# Mutating a minibinder against the ribonuclease P protein component

The target is the ribonuclease P protein component from Methylocystaceae.

Target sequence: MSENIPTETRKTKPRRLRKRREFLRAAKSGLSRGARAFKLQAAAREGEDSEAPRFGFTVTKKVAGAVGRNRIRRRLREALRLCGASGLPGYDYVFVARPEALTAPFLELTAQIADGLTKLRPGDKTRRHHRNSKDRPQAS

Starting binder sequence: DEEEEANEEVLEQLRNMEKILAIFIELKAKVRRRRGGRGELSEEDRRRLRAGRALFRFQMRRLEERMEREGVSEEVERLVRRFRRKMRAALQ

The predicted pose of the binder on its target:
Amino acid sequence: MSENIPTETRKTKPRRLRKRREFLRAAKSGLSRGARAFKLQAAAREGEDSEAPRFGFTVTKKVAGAVGRNRIRRRLREALRLCGASGLPGYDYVFVARPEALTAPFLELTAQIADGLTKLRPGDKTRRHHRNSKDRPQAS
Amino acid sequence: DEEEEANEEVLEQLRNMEKILAIFIELKAKVRRRRGGRGELSEEDRRRLRAGRALFRFQMRRLEERMEREGVSEEVERLVRRFRRKMRAALQ
Repeated sequence: MSENIPTETRKTKPRRLRKRREFLRAAKSGLSRGARAFKLQAAAREGEDSEAPRFGFTVTKKVAGAVGRNRIRRRLREALRLCGASGLPGYDYVFVARPEALTAPFLELTAQIADGLTKLRPGDKTRRHHRNSKDRPQAS
Repeated sequence: DEEEEANEEVLEQLRNMEKILAIFIELKAKVRRRRGGRGELSEEDRRRLRAGRALFRFQMRRLEERMEREGVSEEVERLVRRFRRKMRAALQ
């Protein structure tokens, strides 16, 4: 017996990233924002900018065992669906889980996702602040 | 038609908000049972309740902006108003 949230096939489900190269592009973009339960990364899609944002979830073995990792993915996916915020058209987003994603209260997890999606914006270069200063060109 | 699509989208969003509200109500009930109606809230409980209230305010604002932008039937408007009253009562 399952106490599921209705998960019927609907067009409103967030689109998923599926390919490793898409995850790698987000990780290398330099556009990210930390939260207690995860790090949120974002990258513009290559080619024509077109459609709804897509979302991916990275949960490594360092964070939890197999059962815990599946639980984290489920919790993040559901919190994303329920949070009321979304990403920008033409962008891919990756949530890189921290161990706290397993134990954080669901309301806090959901609020962190909404906050991250609302505040992570690529239009202002100052938001990519010098966190990656080592990648800056040095004296030419 | 466009109004029917807007109605369906708002109703779906409302269903999602109902699920979050149920979680918040359950949280308050658990907190009340644990304390027997006495004592101060723990830091964790304060944080969870604060997060819930903030999330509901955010979600309600987004829902109302969508309704204003896309227009919805009077029936859907009434349902949203009823939900807002329920939410306010639960957040007290």

Every structure and outcome here is a computed prediction, not a laboratory measurement.

## 1. Positions 47 and 59

Mutating the binder's arginine 47 to lysine and glutamine 59 to phenylalanine greatly weakens predicted binding relative to the template, the best design so far. Originally, in the binder's second helix, Arg47 forms a salt bridge with target Glu108 and Gln59 hydrogen-bonds to the backbone of target Leu82. The variant cannot be placed reliably. Lysine keeps the charge, whereas phenylalanine cannot donate that hydrogen bond, making it the likelier cause.

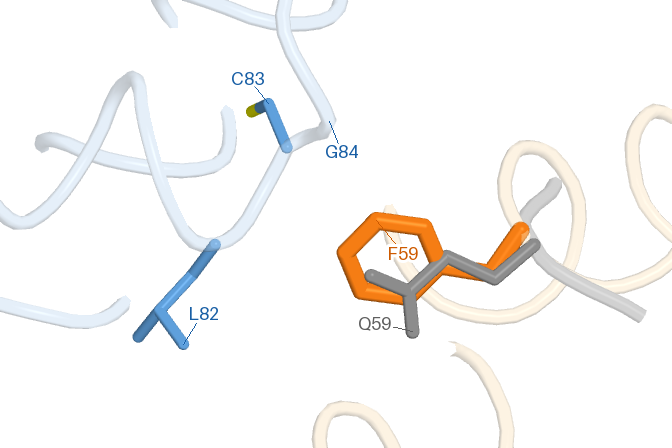
Glutamine 59 to phenylalanine near target Leu82, Cys83 and Gly84, with the old side chain gray, the new one orange and target residues blue. Each close-up shows one of several predicted models, with close polar atoms joined by dashes; the text follows the consensus of the predictions, so the two can differ.

## 2. Positions 12 and 24

Glutamate 12 to arginine with phenylalanine 24 to tyrosine has the advantage over the template in predicted binding. Both lie in the first helix. Position 12 only grazes the target before and after, and Tyr24 rests on target Leu107 as phenylalanine did. The gains appear elsewhere: binder Leu11 and Leu14 meet target Pro6 and Ile5, respectively, and binder Arg15 hydrogen-bonds to that proline's backbone. Engaging this N-terminal tail may explain the improvement, though neither mutation can be credited alone. This design becomes the template.

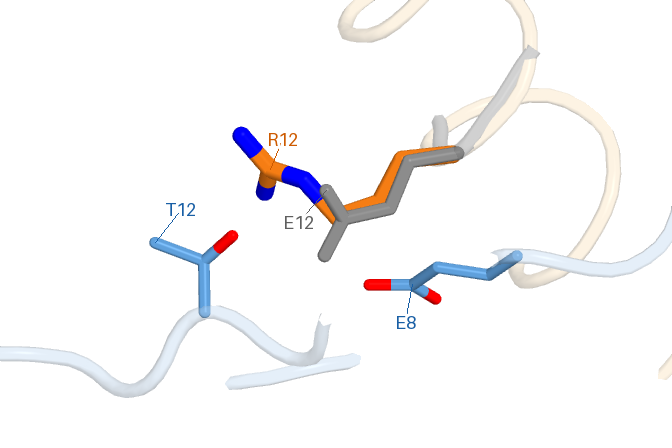
Glutamate 12 to arginine near target Glu8 and Thr12, with the old binder overlaid on the new pose.

## 3. Positions 14 and 51

Applied to the template, leucine 14 to tryptophan and alanine 51 to histidine are predicted to be severely detrimental to binding. Leu14 normally lies against target Ile5, and Ala51 against target Glu108. No dependable pose emerges with the larger rings, either of which might crowd the interface.

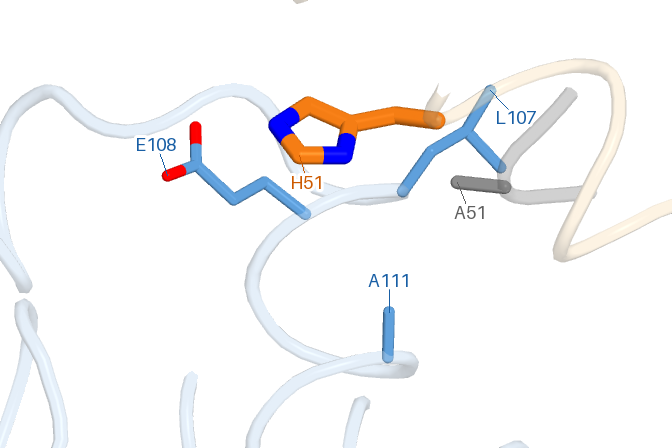
Alanine 51 to histidine beside target Leu107, Glu108 and Ala111.

## 4. Positions 19 and 48

When lysine 19 to glutamate and arginine 48 to glutamate are introduced, predicted binding improves. Lys19 sat near the like charge of target Arg81; Glu19 forms a salt bridge with it and touches target Leu82, although it also lies near the negative target Glu78.

Arg48 lay against target Pro105 and Glu108. Glu48 keeps the proline contact, reaches target Leu107 and hydrogen-bonds to the backbone of target Phe106 and Leu107. These residues begin a helix, where exposed amide groups suit a carboxylate. Either charge reversal could account for the gain, and both are carried into the new template.

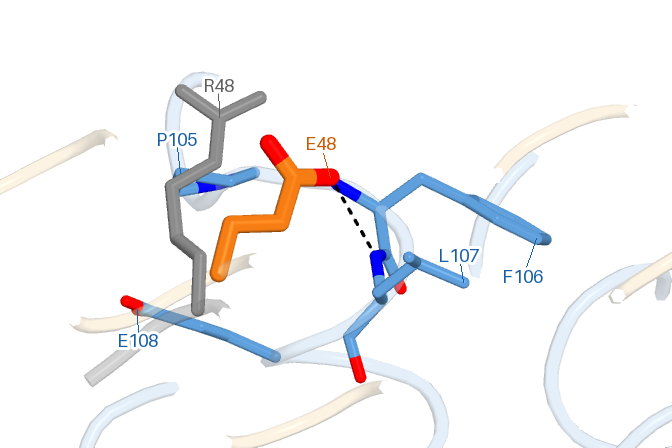
Arginine 48 to glutamate beside target Pro105, Phe106, Leu107 and Glu108.

## 5. Positions 44 and 79

The variant with glutamate 44 to arginine and leucine 79 to alanine seems, in prediction, to bind about as strongly as the template. Arg44 retains the contact with target Pro105 and adds a hydrogen bond to the backbone of target Thr103. Ala79, in the third helix, gives up a marginal contact with target Pro6, while binder Arg15 and Glu18 lose contacts with the tail. Gains and losses may cancel, and the template stands.

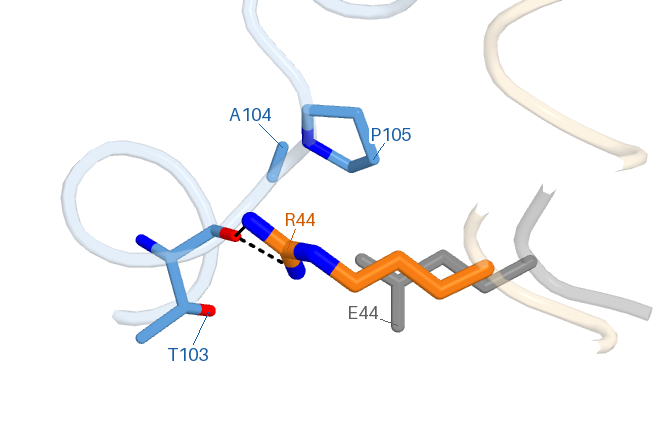
Glutamate 44 to arginine near target Thr103, Ala104 and Pro105.

## 6. Positions 20 and 70

With isoleucine 20 to valine and glutamate 70 to leucine, binding is expected to stay level with the template. The shorter valine still reaches target Leu82 but no longer target Leu107, apparently at little cost. Position 70 makes no lasting contact in either form. Neither mutation is kept.

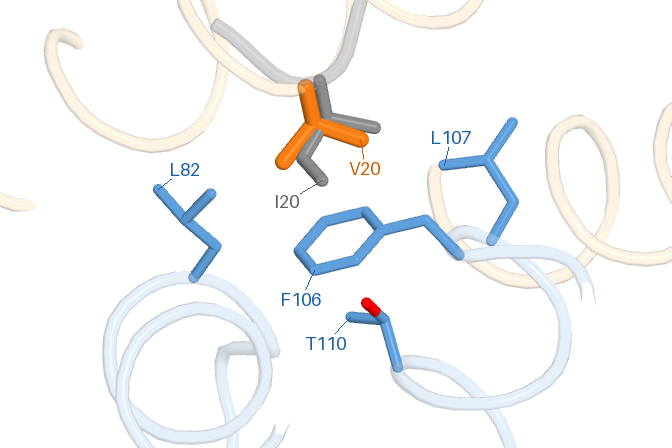
Isoleucine 20 to valine among target Leu82, Phe106, Leu107 and Thr110.

## 7. Positions 17 and 26

For methionine 17 to arginine with glutamate 26 to arginine, the prediction is weakened binding. Neither original residue touches the target consistently, and of the replacements only Arg17 brushes it, at Gly84. Binder Asn16 loses its hydrogen bond to the backbone of target Arg81, and binder Gln59 its packing against target Gly84, suggesting an indirect disturbance.

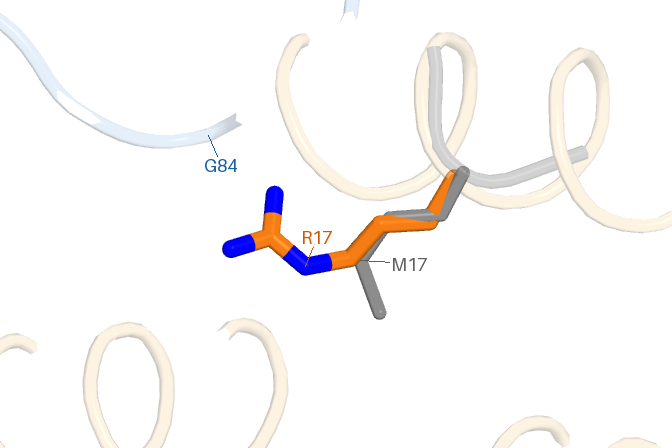
Methionine 17 to arginine near target Gly84.

## 8. Positions 17 and 24

Methionine 17 to arginine with tyrosine 24 to phenylalanine leaves the advantage in predicted binding with the template. Arg17 again skims target Gly84, and Phe24 keeps the contact with target Leu107. Binder Ile20 gains target Thr110, but Arg15 loses its hydrogen bond to the tail. Arg17, shared with design 7, is a plausible cause, although the missing tyrosine hydroxyl may contribute.

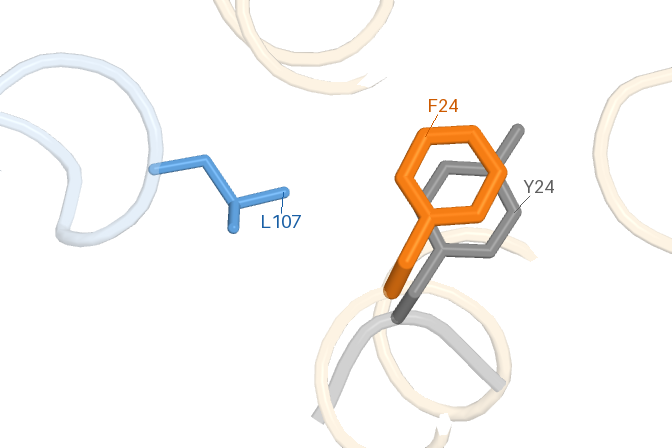
Tyrosine 24 to phenylalanine against target Leu107.

## 9. Positions 24 and 58

Tyrosine 24 to methionine and phenylalanine 58 to serine are together predicted to be neutral for binding. Methionine still covers target Leu107, so a ring seems unnecessary there. Serine abandons the contacts of Phe58 with target Ala85 and Ala114. New packing of binder Ala51 against target Leu107, and binder Leu55 against target Ala111, may compensate. The template is unchanged.

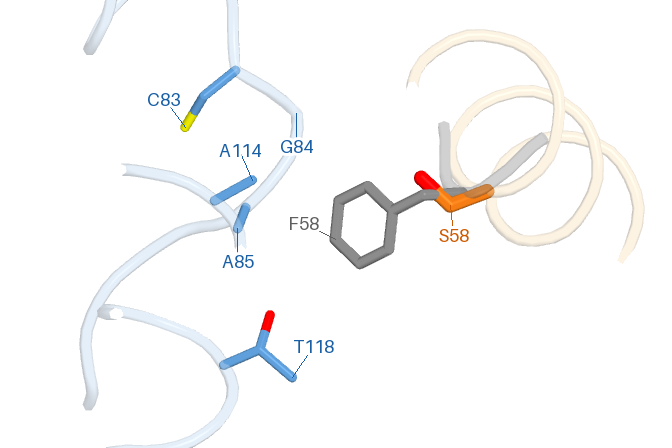
Phenylalanine 58 to serine, with target Gly84, Ala85, Ala114 and Thr118.

## 10. Positions 15 and 16

When arginine 15 to glutamate and asparagine 16 to phenylalanine enter the template, modelled binding is weakened. Glu15 loses arginine's packing against target Ile5 and its hydrogen bond to the backbone of target Pro6. Phe16 still touches target Leu82 but cannot reproduce asparagine's hydrogen bonds to the side chain and backbone of target Arg81. The binder shifts, and its Leu11 and Glu18 release the tail, suggesting that these polar interactions help position the first helix.

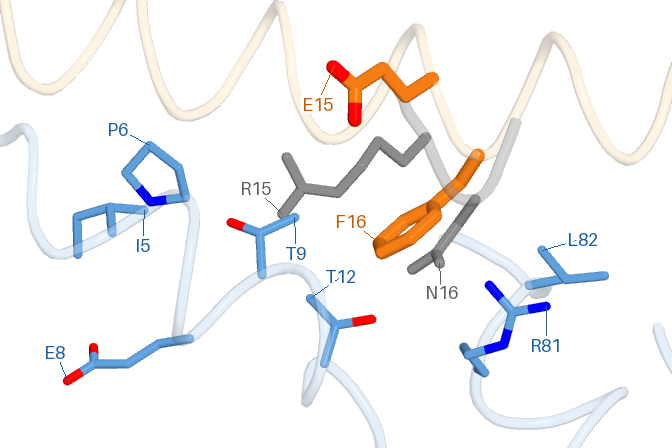
Arginine 15 to glutamate and asparagine 16 to phenylalanine near target Ile5, Pro6, Arg81 and Leu82.

## 11. Positions 15 and 62

The variant with arginine 15 to tryptophan and arginine 62 to tyrosine appears, by prediction, to bind less strongly than the template. Trp15 lies against target Ile5 and Arg10 but lacks the hydrogen bond to target Pro6. Tyr62 makes no stable contact, whereas Arg62 bonded to the backbone of target Gly84. The new packing does not seem to replace arginine's ability to donate to backbone carbonyls.

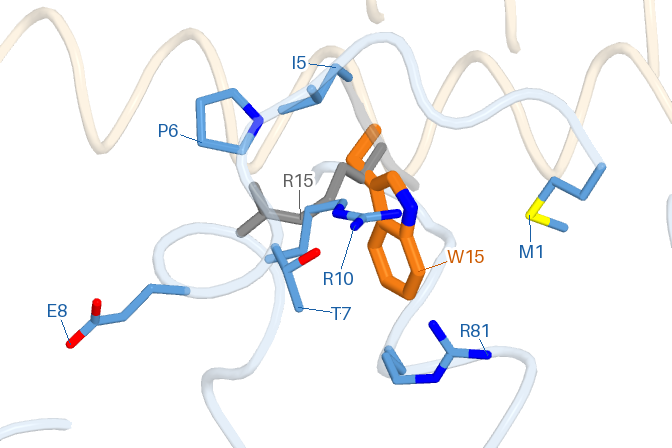
Arginine 15 to tryptophan beside target Ile5, Pro6 and Arg10.

## 12. Positions 8 and 55

Once glutamate 8 to tryptophan and leucine 55 to asparagine are made, binding is expected to decrease. Trp8 trades a salt bridge with target Arg10 for a glancing contact with target Thr9, and binder Arg15 loses its bond to the tail. Asn55 exchanges leucine's packing against target Thr110 for a hydrogen bond to the backbone of target Cys83. Burying an amide costs hydration, which that bond may not repay.

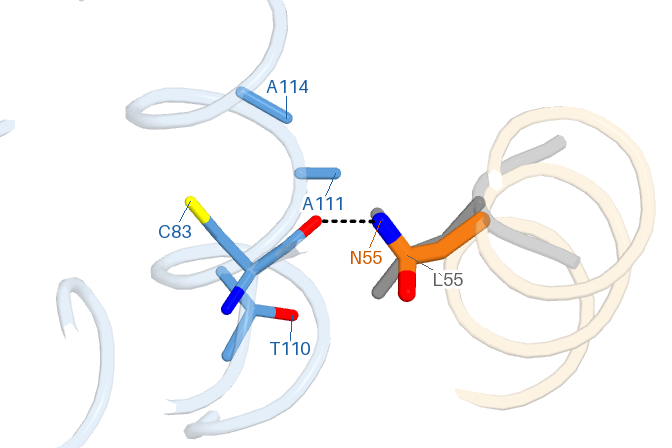
Leucine 55 to asparagine among target Cys83, Thr110, Ala111 and Ala114.

## 13. Positions 18 and 44

Glutamate 18 to proline with glutamate 44 to glutamine weakens predicted binding relative to the template. Gln44 preserves the contact with target Pro105. Pro18 loses target Ile5, and binder Arg15 no longer bonds to target Pro6. Proline lacks the amide hydrogen a helix requires, so distortion of the first helix is a reasonable explanation.

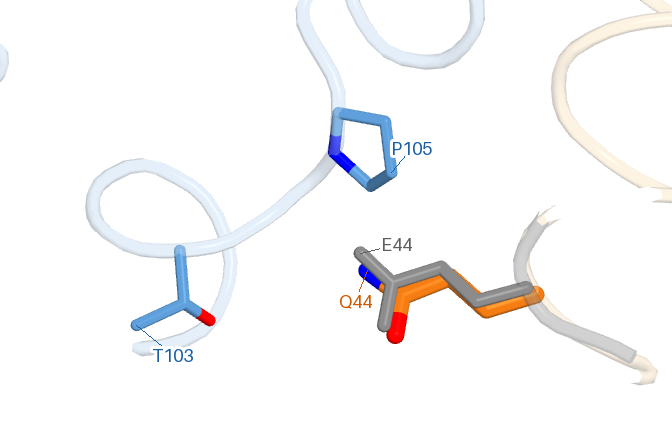
Glutamate 44 to glutamine near target Thr103 and Pro105.

## 14. Positions 18 and 52

Between the template and glutamate 18 to aspartate with glycine 52 to serine, predicted binding favors the template. Asp18 still touches target Ile5. Ser52 presses against target Leu107, which glycine only grazed, while binder Glu48 loses its packing there and its bond to the backbone of target Phe106. Even a small side chain may wedge the surfaces apart, though aspartate's poor helix propensity could also matter.

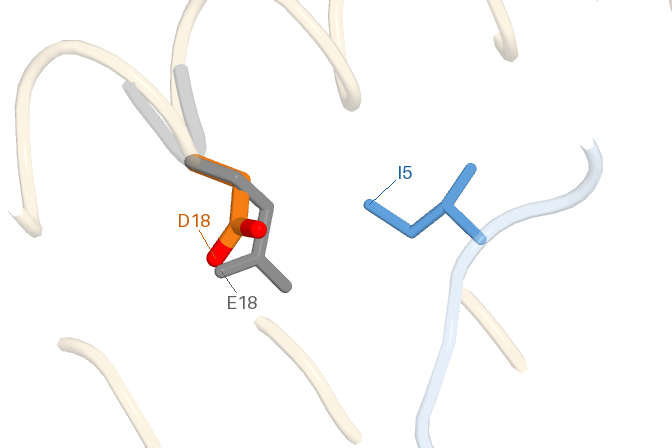
Glutamate 18 to aspartate beside target Ile5.

## 15. Positions 8 and 20

Applied together, glutamate 8 to isoleucine and isoleucine 20 to valine are predicted to be neutral for binding. Ile8 forfeits the salt bridge with target Arg10, and Val20 again keeps target Leu82 while losing Leu107. Binder Arg15 also loses its bond to the tail. These interactions therefore look dispensable, which points toward Asn55 as the problem in design 12. The template is retained.

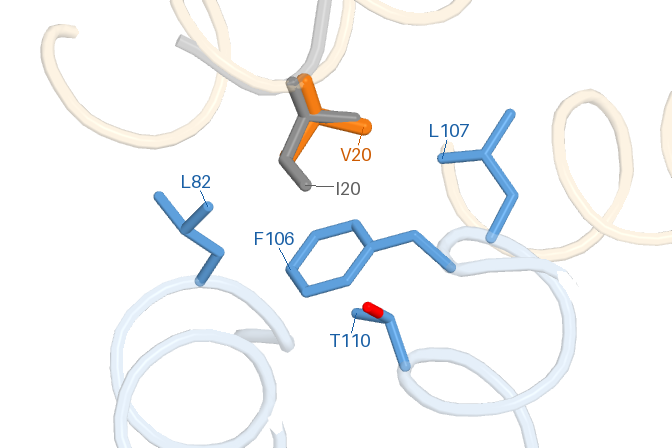
Isoleucine 20 to valine, with target Leu82, Phe106, Leu107 and Thr110.

## 16. Positions 51 and 55

When alanine 51 to leucine and leucine 55 to histidine are introduced, predicted binding is greatly weakened. Leu51 still meets target Glu108. His55 keeps target Thr110, adds packing against target Cys83 and Ala111, and hydrogen-bonds to the cysteine's backbone. Binder Glu48, however, loses its bonds to the backbone of target Phe106 and Leu107. Despite the added contacts, the new side chains probably keep the second helix from seating properly.

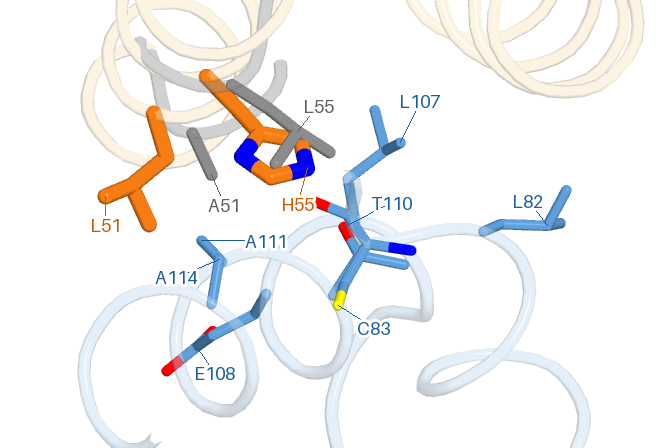
Alanine 51 to leucine and leucine 55 to histidine near target Cys83, Glu108, Thr110 and Ala111.

## 17. Positions 47 and 48

Arginine 47 to proline with glutamate 48 to alanine seems to leave predicted binding about as strong as the template's. Pro47 loses the salt bridge with target Glu108. Ala48 keeps target Pro105 and gives up the bonds to target Phe106 and Leu107, but its backbone now hydrogen-bonds to target Glu108, perhaps compensating. Neither original side chain appears essential, which strengthens the suspicion of Phe59 in design 1. The template stays.

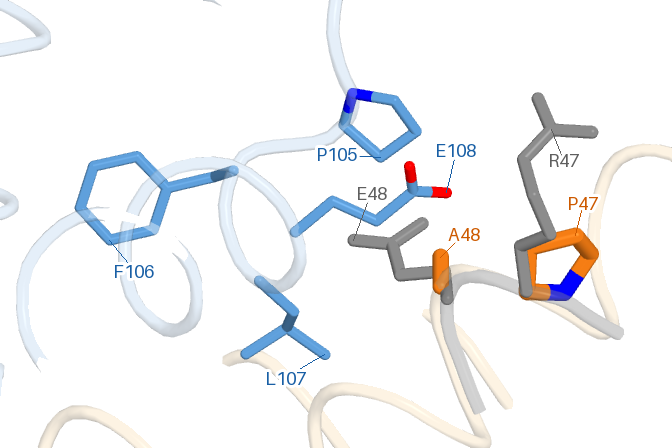
Arginine 47 to proline and glutamate 48 to alanine beside target Pro105, Phe106, Leu107 and Glu108.

## 18. Positions 18 and 52

With glutamate 18 to isoleucine and glycine 52 to histidine, binding is expected to fall sharply. In the template, Glu18 touches target Ile5 and Gly52 lies just beside target Leu107; the variant has no reliable pose. A larger loss with histidine than with serine fits crowding at position 52, although position 18 changes in both designs.

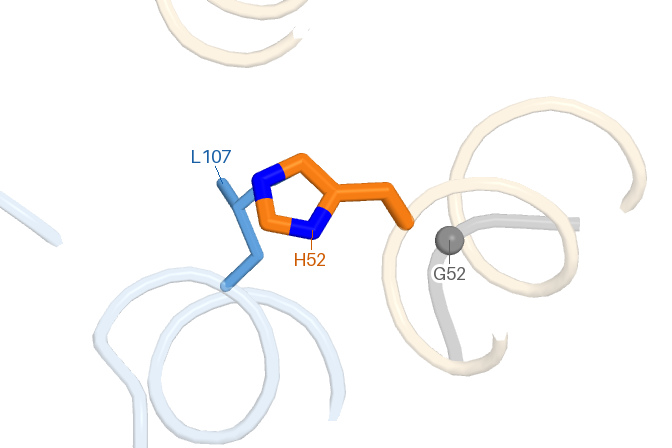
Glycine 52 to histidine next to target Leu107.

## The best design and what the predictions favor

Design 4 is the best overall, with a confidently modelled interface and much better predicted binding than the start. It carries glutamate 12 to arginine, lysine 19 to glutamate, phenylalanine 24 to tyrosine and arginine 48 to glutamate.

Final binder sequence: DEEEEANEEVLRQLRNMEEILAIYIELKAKVRRRRGGRGELSEEDRRELRAGRALFRFQMRRLEERMEREGVSEEVERLVRRFRRKMRAALQ

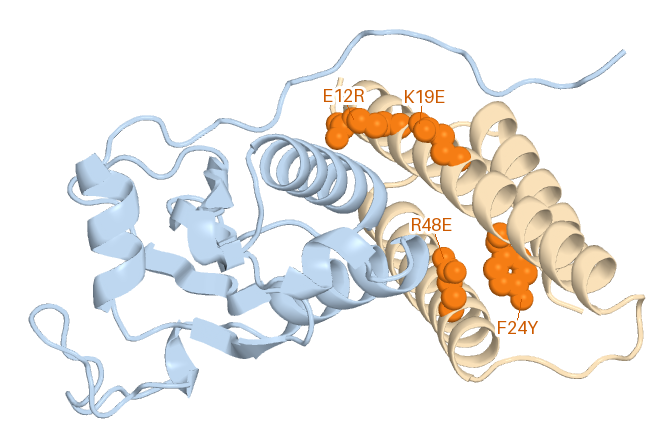
The final complex, with the target pale blue, the binder pale orange and side chains that differ from the start as orange spheres.

Because the mutations come in pairs, preferences at single positions remain inferences. In the binder's first helix, the predictions favor nonpolar contact from positions 20, 23 and 24 to the patch formed by target Leu82, Phe106 and Leu107, with valine tolerated at 20 and methionine at 24. They also favor a hydrogen-bonding Asn16 and an acidic Glu19 facing target Arg81, while binder Leu11, Leu14, Arg15 and Glu18 hold the tail at target Ile5 and Pro6.

In the second helix, they favor small residues at 51 and 52, leucine at 55, and the donors Gln59 and Arg62 toward the backbone of target Leu82 to Gly84. Glutamate or alanine suits position 48. Binder positions 8, 47 and 58 appear more forgiving than their contacts suggest.

The changes to avoid, on these predictions, are added bulk at binder positions 51 and 52, polar residues at 55, arginine at 17, proline at 18, and aromatic rings in place of Leu14 or the hydrogen-bonding residues at 15, 16, 59 and 62.